The binder covers a stretch of diaminopimelate epimerase from Clostridia that includes a largely nonpolar patch beside a helix, a cluster of polar and basic side chains, and the face of neighboring strands.

Target sequence: MNSTICRTKTVNLGKPILIPCLIPVKHKSTPNCINVPFIVNSKCYKVTAISFGSPHGAVFVDDVDSVDVQKAGPALGTHSLFPKGANIVFIQVLTREAIKARLWHLEKGESDFTAEAVCVSGVTAIMLHKILTDKAKVYMGENVFQVEPDRRTNEVYLTGPADLLEVQYV

Starting sequence of the 67-residue minibinder: QSFFDDEDVKGMNDEDRDLHYDVYSFRGAVRDAAKHPEDYSKEEVEKLKRGYEEAAKEFRRRGYKIQ

Folding the sequences together gives this model.
């Protein structure tokens, strides 16, 4: 492969898991944990819990650059309602087609990206009608991705820089 | 279950849709706290109840009913 242009790759990350006991997240009042208030450090964060291989919490914020991720990330990710912990994505809606997100990883702290966190961010934005189509452009770290769920199968497709996805996709 | 089909918010603008989700998520959290008090502090329950009351009041003011 001697291409001098940036190539992309599309990978299928399968179906997200939203059933609370399978994530796991302690939530029984509704079928899925969607936009549920978590109170940490005297603040209310609306958390959507999704598993892609591991538990994630997704939180919409007005401006990701004003979030103290080093404080809010661990407070949410180690909250007692996540009995096995969770990775946390903070999501800013940029347009009806694009979001920007920051990742706090349960084991690594604030991190550039994971394929799973990118997909969680895009799926959550589409599911909650922040993105009005089935394609979300996701800026995370220094990279740009496209997340495209298939409404018929609930399988989620991720497109991004081929060299990054070949390393991350397992 | 389709994650993407939500007839309950069809036709709502972005602000009303966010308010719809607030109402039902706060109601769910308050109900969960009542059923599982060991998972919540007293301060958390008070903040959740206030959140529900504020969201529900505004949702009804905009002309919506809470099922």

The binder meets this surface with an N-terminal loop and two helices. Nothing here has been made or assayed; structures and binding outcomes alike are computed. Each candidate is built on, and compared with, the baseline, meaning the best design so far.

What happens with D14Q, which neutralizes a first-helix aspartate paired with the target's R96? Predicted affinity holds steady, and the baseline stays. The glutamine rests against target H129, a contact that may offset the lost salt bridge.

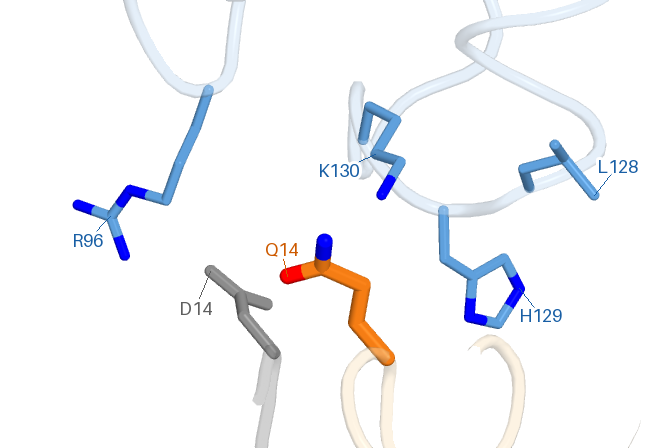
D14Q near target R96 and H129, with the old side chain gray, the new one orange and target residues blue. Here and below, any dashes link polar atoms that lie close in one sampled model; the text counts only contacts that most of the models share.

A turn along the helix, R17 lies against the target's H129, so how does R17S fare? The modelled interface is about as good as before, and the edit is set aside. Serine makes no lasting contact, suggesting that the arginine adds little here.

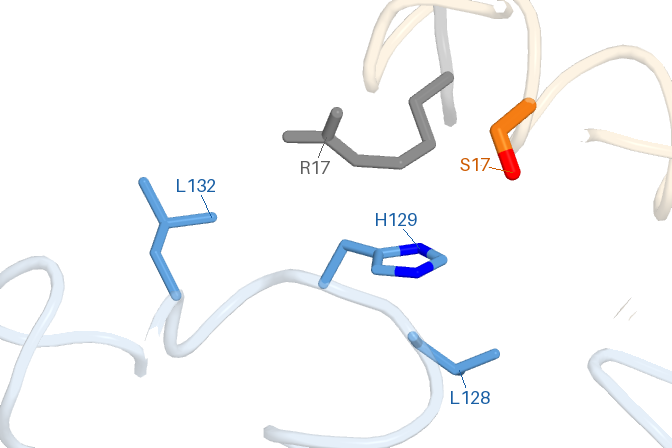
R17S beside target L128, H129 and L132.

What of F26V, which replaces a first-helix ring covering the target's P37, C44 and K46? This candidate is a poorer predicted binder. It cannot be placed reliably on the target, so its contacts are unknown; valine may be too short to cover the patch.

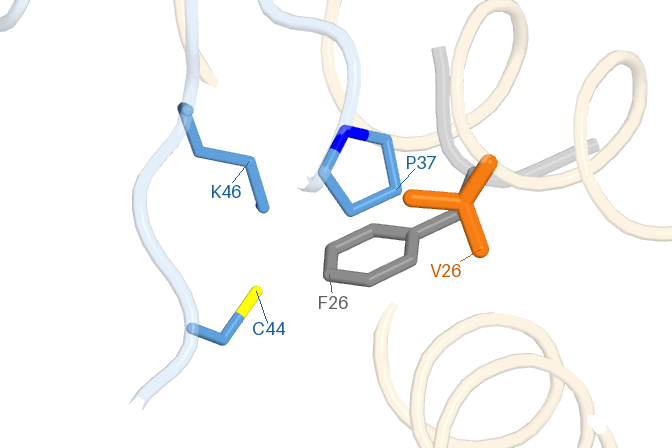
F26V with target P37, C44 and K46.

On the second helix, L48 touches the target's P37 and I39; what does L48F do? Predicted affinity is essentially unchanged, so leucine stays. The ring meets the same residues and apparently gains nothing from its extra bulk.

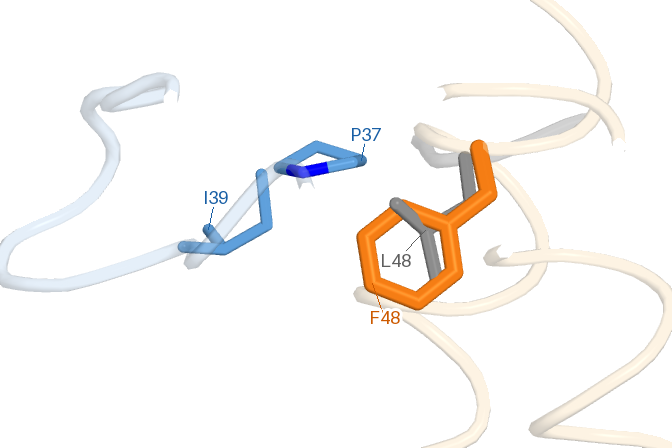
L48F next to target P37 and I39.

How do F4Q, D14Y and D32S behave together? In the binder's loop, F4 contacts target V123, I126, M127, P149 and R151, while D14 pairs with target R96 and D32 grazes target K28 and S29. The candidate is predicted to bind about as well as the baseline and is not kept. Q4 and S32 have no steady partners, but Y14 meets target H129, binder Y40 reaches target L81, and binder E44 hydrogen-bonds to the backbone of target I39. Gains may be masking losses.

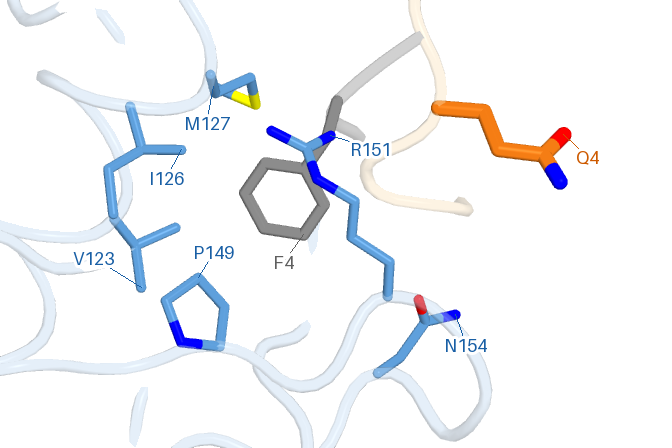
F4Q among target V123, I126, M127, P149 and R151.

The loop's F3 nestles against the target's P16, L18, M127 and N154, so what follows from F3E? Predicted affinity falls. No dependable binding arrangement emerges, plausibly because a carboxylate is costly to strip of water in such nonpolar surroundings.

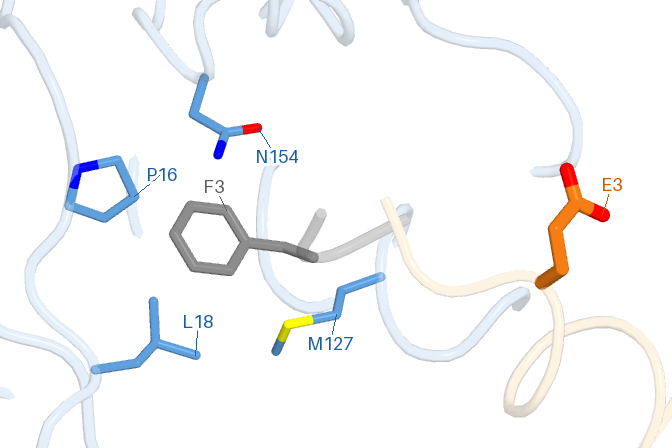
F3E laid onto the baseline's pose, with target P16, L18, M127 and N154.

What if F4V shrinks the loop's other ring, Y21I replaces a first-helix contact with target L128, and D22M removes a salt bridge to target K46? The modelled interface deteriorates. The binder's placement becomes uncertain, and the blame cannot be assigned to any single edit.

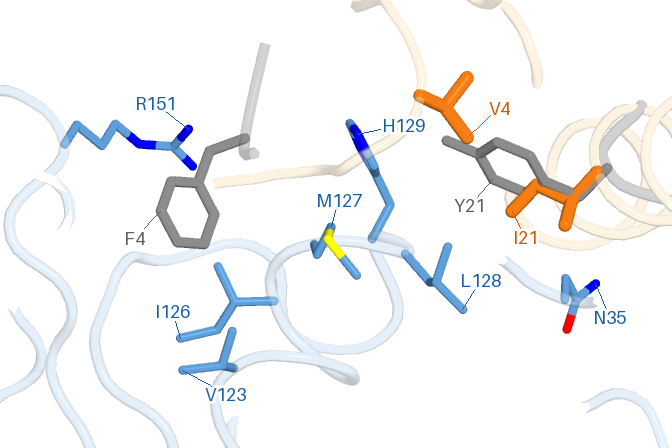
F4V and Y21I overlaid on the baseline's pose, near target I126, M127 and L128.

How does F26L serve the target's P37, C44 and K46, which the phenylalanine covers? It gives a poorer predicted binder. Again there is no trustworthy pose to inspect, but with valine and leucine both falling short, nonpolar character alone seems insufficient.

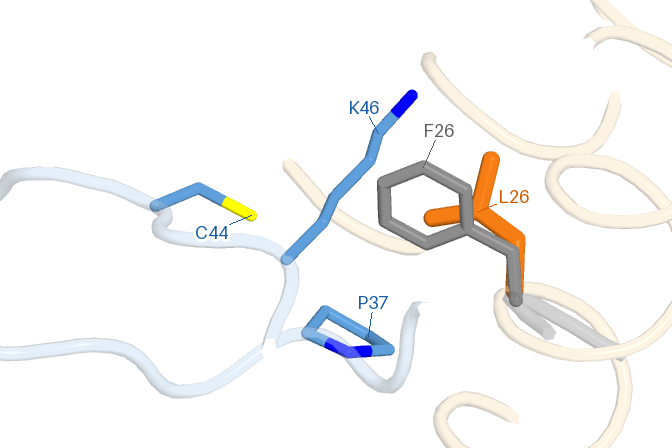
F26L beside target P37, C44 and K46.

And F26D, which puts a negative charge at that same spot? Predicted affinity stays level, and the baseline keeps its phenylalanine. Aspartate forms a salt bridge with target K46, while binder D22 gains a hydrogen bond to target N35 and binder F3 loses target M127. Charge pairing, which valine and leucine cannot offer, probably compensates for the missing ring.

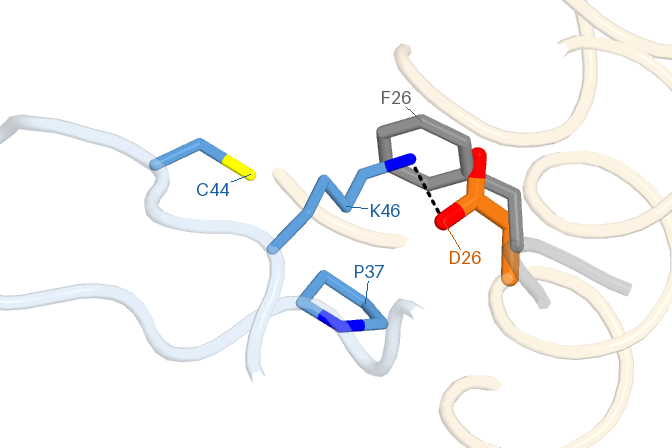
F26D with target P37, C44 and K46.

Back in the loop, what does F4L do where the ring spans target V123, I126, M127, P149 and R151? Predicted affinity rises, and this candidate becomes the baseline. Leucine gives up V123 and a backbone hydrogen bond to R151 but retains the other packing. Binder F3 loses target M127 and gains a backbone hydrogen bond to target N154, so the smaller side chain may let the loop settle more comfortably.

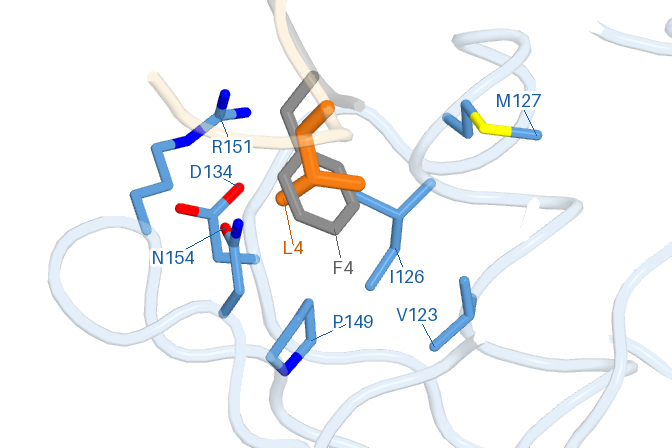
F4L amid target I126, M127, P149, R151 and N154.

The loop's D8 has no regular partner on the target; does reversing its charge with D8R matter? The result is a better predicted binder, and the edit is carried forward. Arginine only brushes target T30 and P31, so the contacts do not explain the gain.

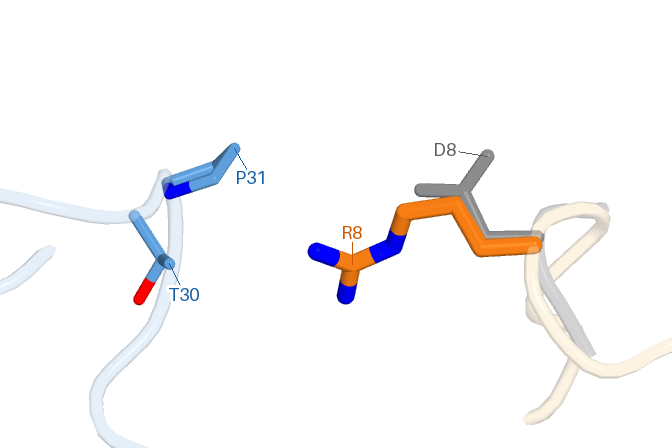
D8R near target T30 and P31.

With R8 in place, what comes of L4F, restoring the ring where leucine touches target I126, M127, P149 and R151? The modelled interface deteriorates sharply. Phenylalanine touches the same residues, but binder F3 loses its hydrogen bond to target N154, and binder S2 and D22 lose packing against target R151 and K46, respectively. The bulk seems to exact its cost through other residues.

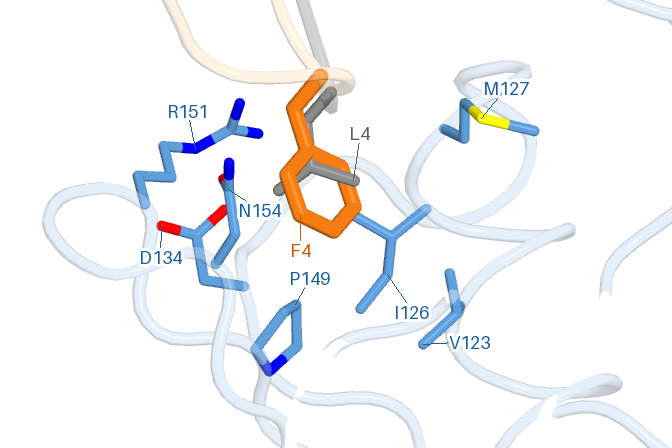
L4F surrounded by target I126, M127, P149 and R151.

Late in the first helix, D32 skims the target's H27, K28 and S29, so what does D32Q change? Predicted affinity hardly moves, and the edit is dropped. Glutamine finds no stable contact, while binder D14 and K47 part from target R96 and S42, respectively. These interactions appear to carry little weight.

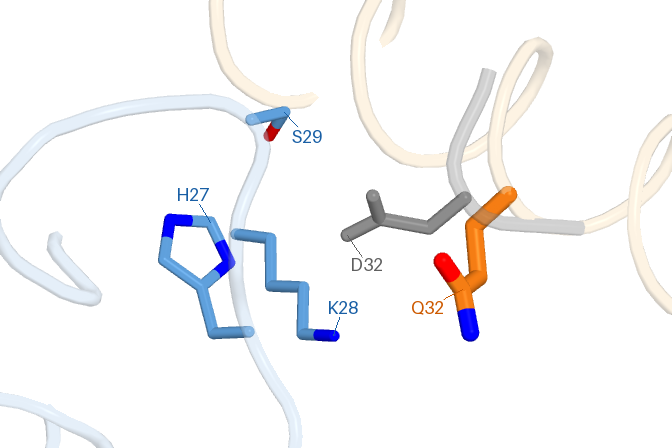
D32Q alongside target H27, K28 and S29.

What about R17E, D39K and E44H, at binder positions that respectively hydrogen-bond to target H129, pair with target K26 and lean on target I39? Predicted affinity falls steeply. The complex has no reliable arrangement. Placing lysine near a target lysine, or glutamate where arginine donated a hydrogen bond, could be responsible, but the effects cannot be separated.

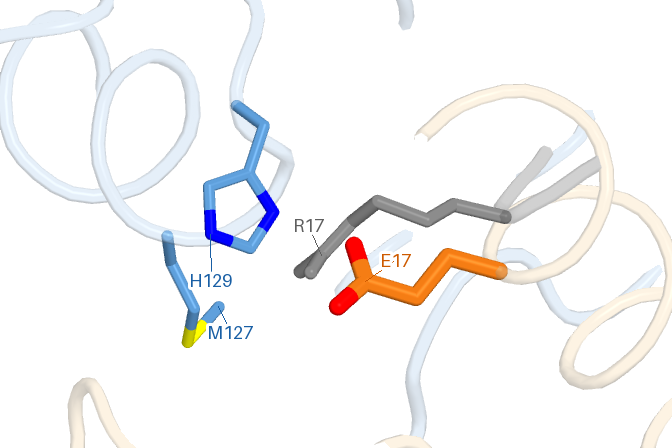
R17E with target M127 and H129.

How does F26L fare on the current baseline, where the ring rests on target P37 and C44? Once more it is a poorer predicted binder. Leucine reaches only P37, and binder D22, S25 and K47 lose contacts with target K46, I34 and I39, respectively. The broad ring may help seat both helices.

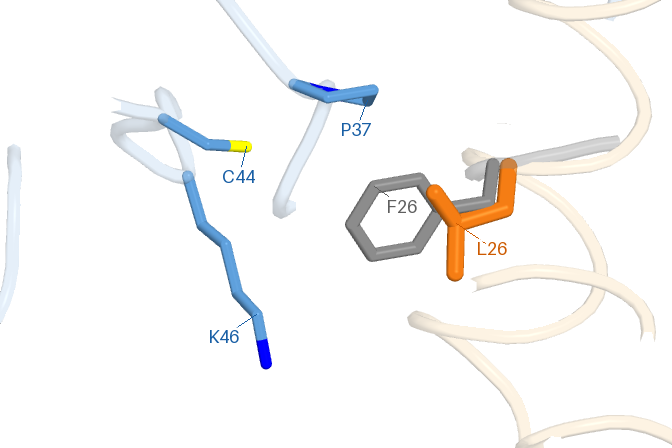
F26L near target P37, C44 and K46.

In the second helix, K47 lies along the target's I39 and S42; what is the effect of K47I? The modelled interface improves greatly, giving a new baseline. Isoleucine contacts target I39 and C44, a nonpolar surface that probably suits a branched hydrocarbon better than a flexible, charged chain. Binder F3, R8 and D14 also gain packing against target V156, P31 and H129, respectively, though binder S25 loses its hydrogen bond to target N35.

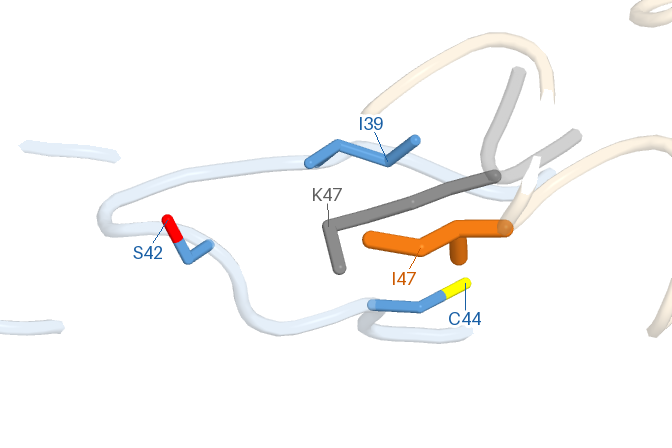
K47I beside target I39, S42 and C44.

What results from combining L4V, R17T and E43D? The leucine sits against target I126, M127, P149 and R151, the arginine touches target H129, and the second-helix glutamate hydrogen-bonds to target S42. Predicted affinity rises, and all three edits join the baseline. Valine keeps the leucine's partners, threonine packs against target L128 and H129 and hydrogen-bonds to the latter, and aspartate has no persistent contact. Binder V9 and M12 now engage H129 too, and binder F3 regains target M127. Shorter side chains may let the loop draw closer, although no edit can be credited alone.

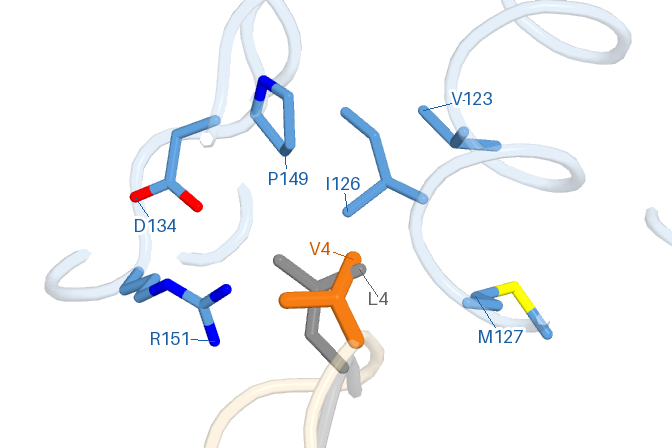
L4V among target I126, M127, P149 and R151.

How does the target receive F3Y, D22R and F26D together? Binder F3 fills the patch around target P16, L18 and V156, D22 engages target N35 and K46, and F26 covers target P37, C44 and K46. This is a far poorer predicted binder. Tyrosine hydrogen-bonds to the backbone of target N154 but loses target M127 and V156. D26 pairs with K46, yet R22 brings a positive charge close to that lysine, and binder I47 loses target C44. Since F26D alone was tolerated earlier, repulsion and weaker loop packing are plausible causes.

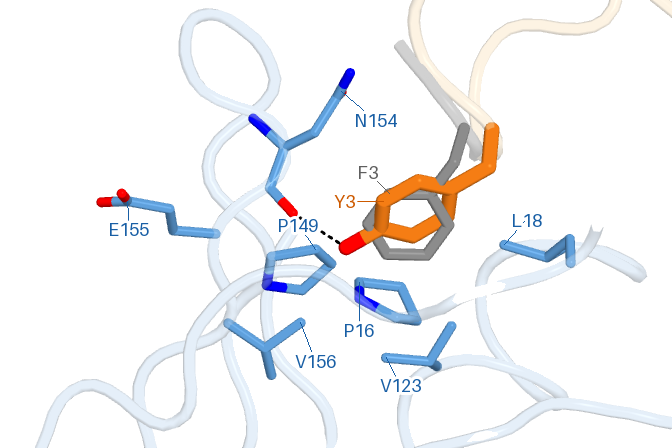
F3Y with target P16, L18, V123, N154 and V156.

Where do V4L, V9T and T17R lead, given that V4 touches target I126, M127, P149 and R151, V9 touches target H129, and T17 meets target L128 and H129? The modelled interface deteriorates. Leucine keeps the same partners, and arginine touches H129 and hydrogen-bonds to the backbone of M127, but T9 makes no steady contact. Binder M12 loses its hydrogen bond to H129, and binder F3 and D14 lose target M127 and K130, respectively. The combination seems to loosen the fit around the histidine.

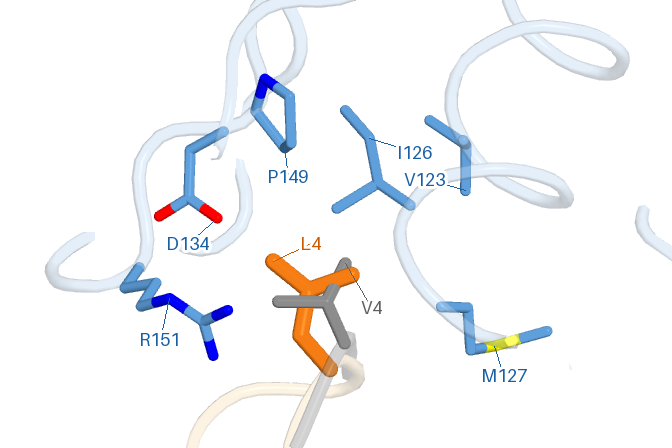
V4L next to target I126, M127, P149 and R151.

The best design overall carries F4V, D8R, R17T, E43D and K47I relative to the start, and is a far better predicted binder with a confidently modelled interface.

Its sequence: QSFVDDERVKGMNDEDTDLHYDVYSFRGAVRDAAKHPEDYSKDEVEILKRGYEEAAKEFRRRGYKIQ

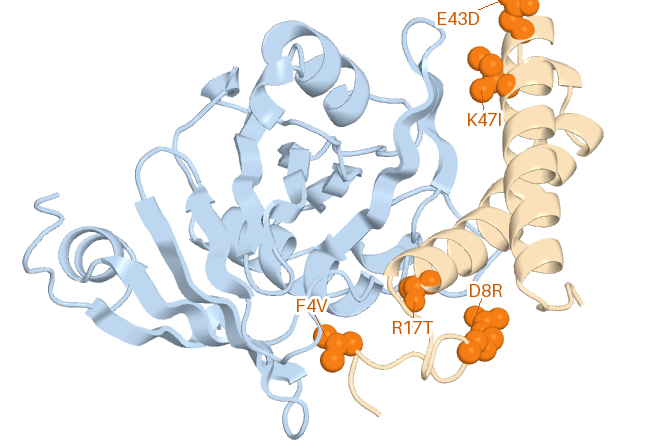
The final complex, with the target pale blue, the binder pale orange and side chains that differ from the start as orange spheres.

Against this target, the predictions favor nonpolar anchors in both the loop and the helices, with polar contacts between them. In the binder's loop, that means phenylalanine at position 3, against target P16, L18 and V156, and valine or leucine at position 4, against target I126, M127 and P149. Arginine is preferred to aspartate at position 8, for unclear reasons. Over target P37, I39 and C44, the predictions favor phenylalanine at binder position 26, although aspartate matched it in one background, along with isoleucine at 47 and either leucine or phenylalanine at 48.

Between these anchors, the best model surrounds target H129 with binder V9, T17 and the M12 backbone, and pairs binder D18 and D22 with target K130 and K46. The predictions argue against glutamate at binder position 3, phenylalanine at 4, and valine or leucine at 26. Less certainly, since the evidence comes from combined edits, they also discourage positive charges facing the target's lysines.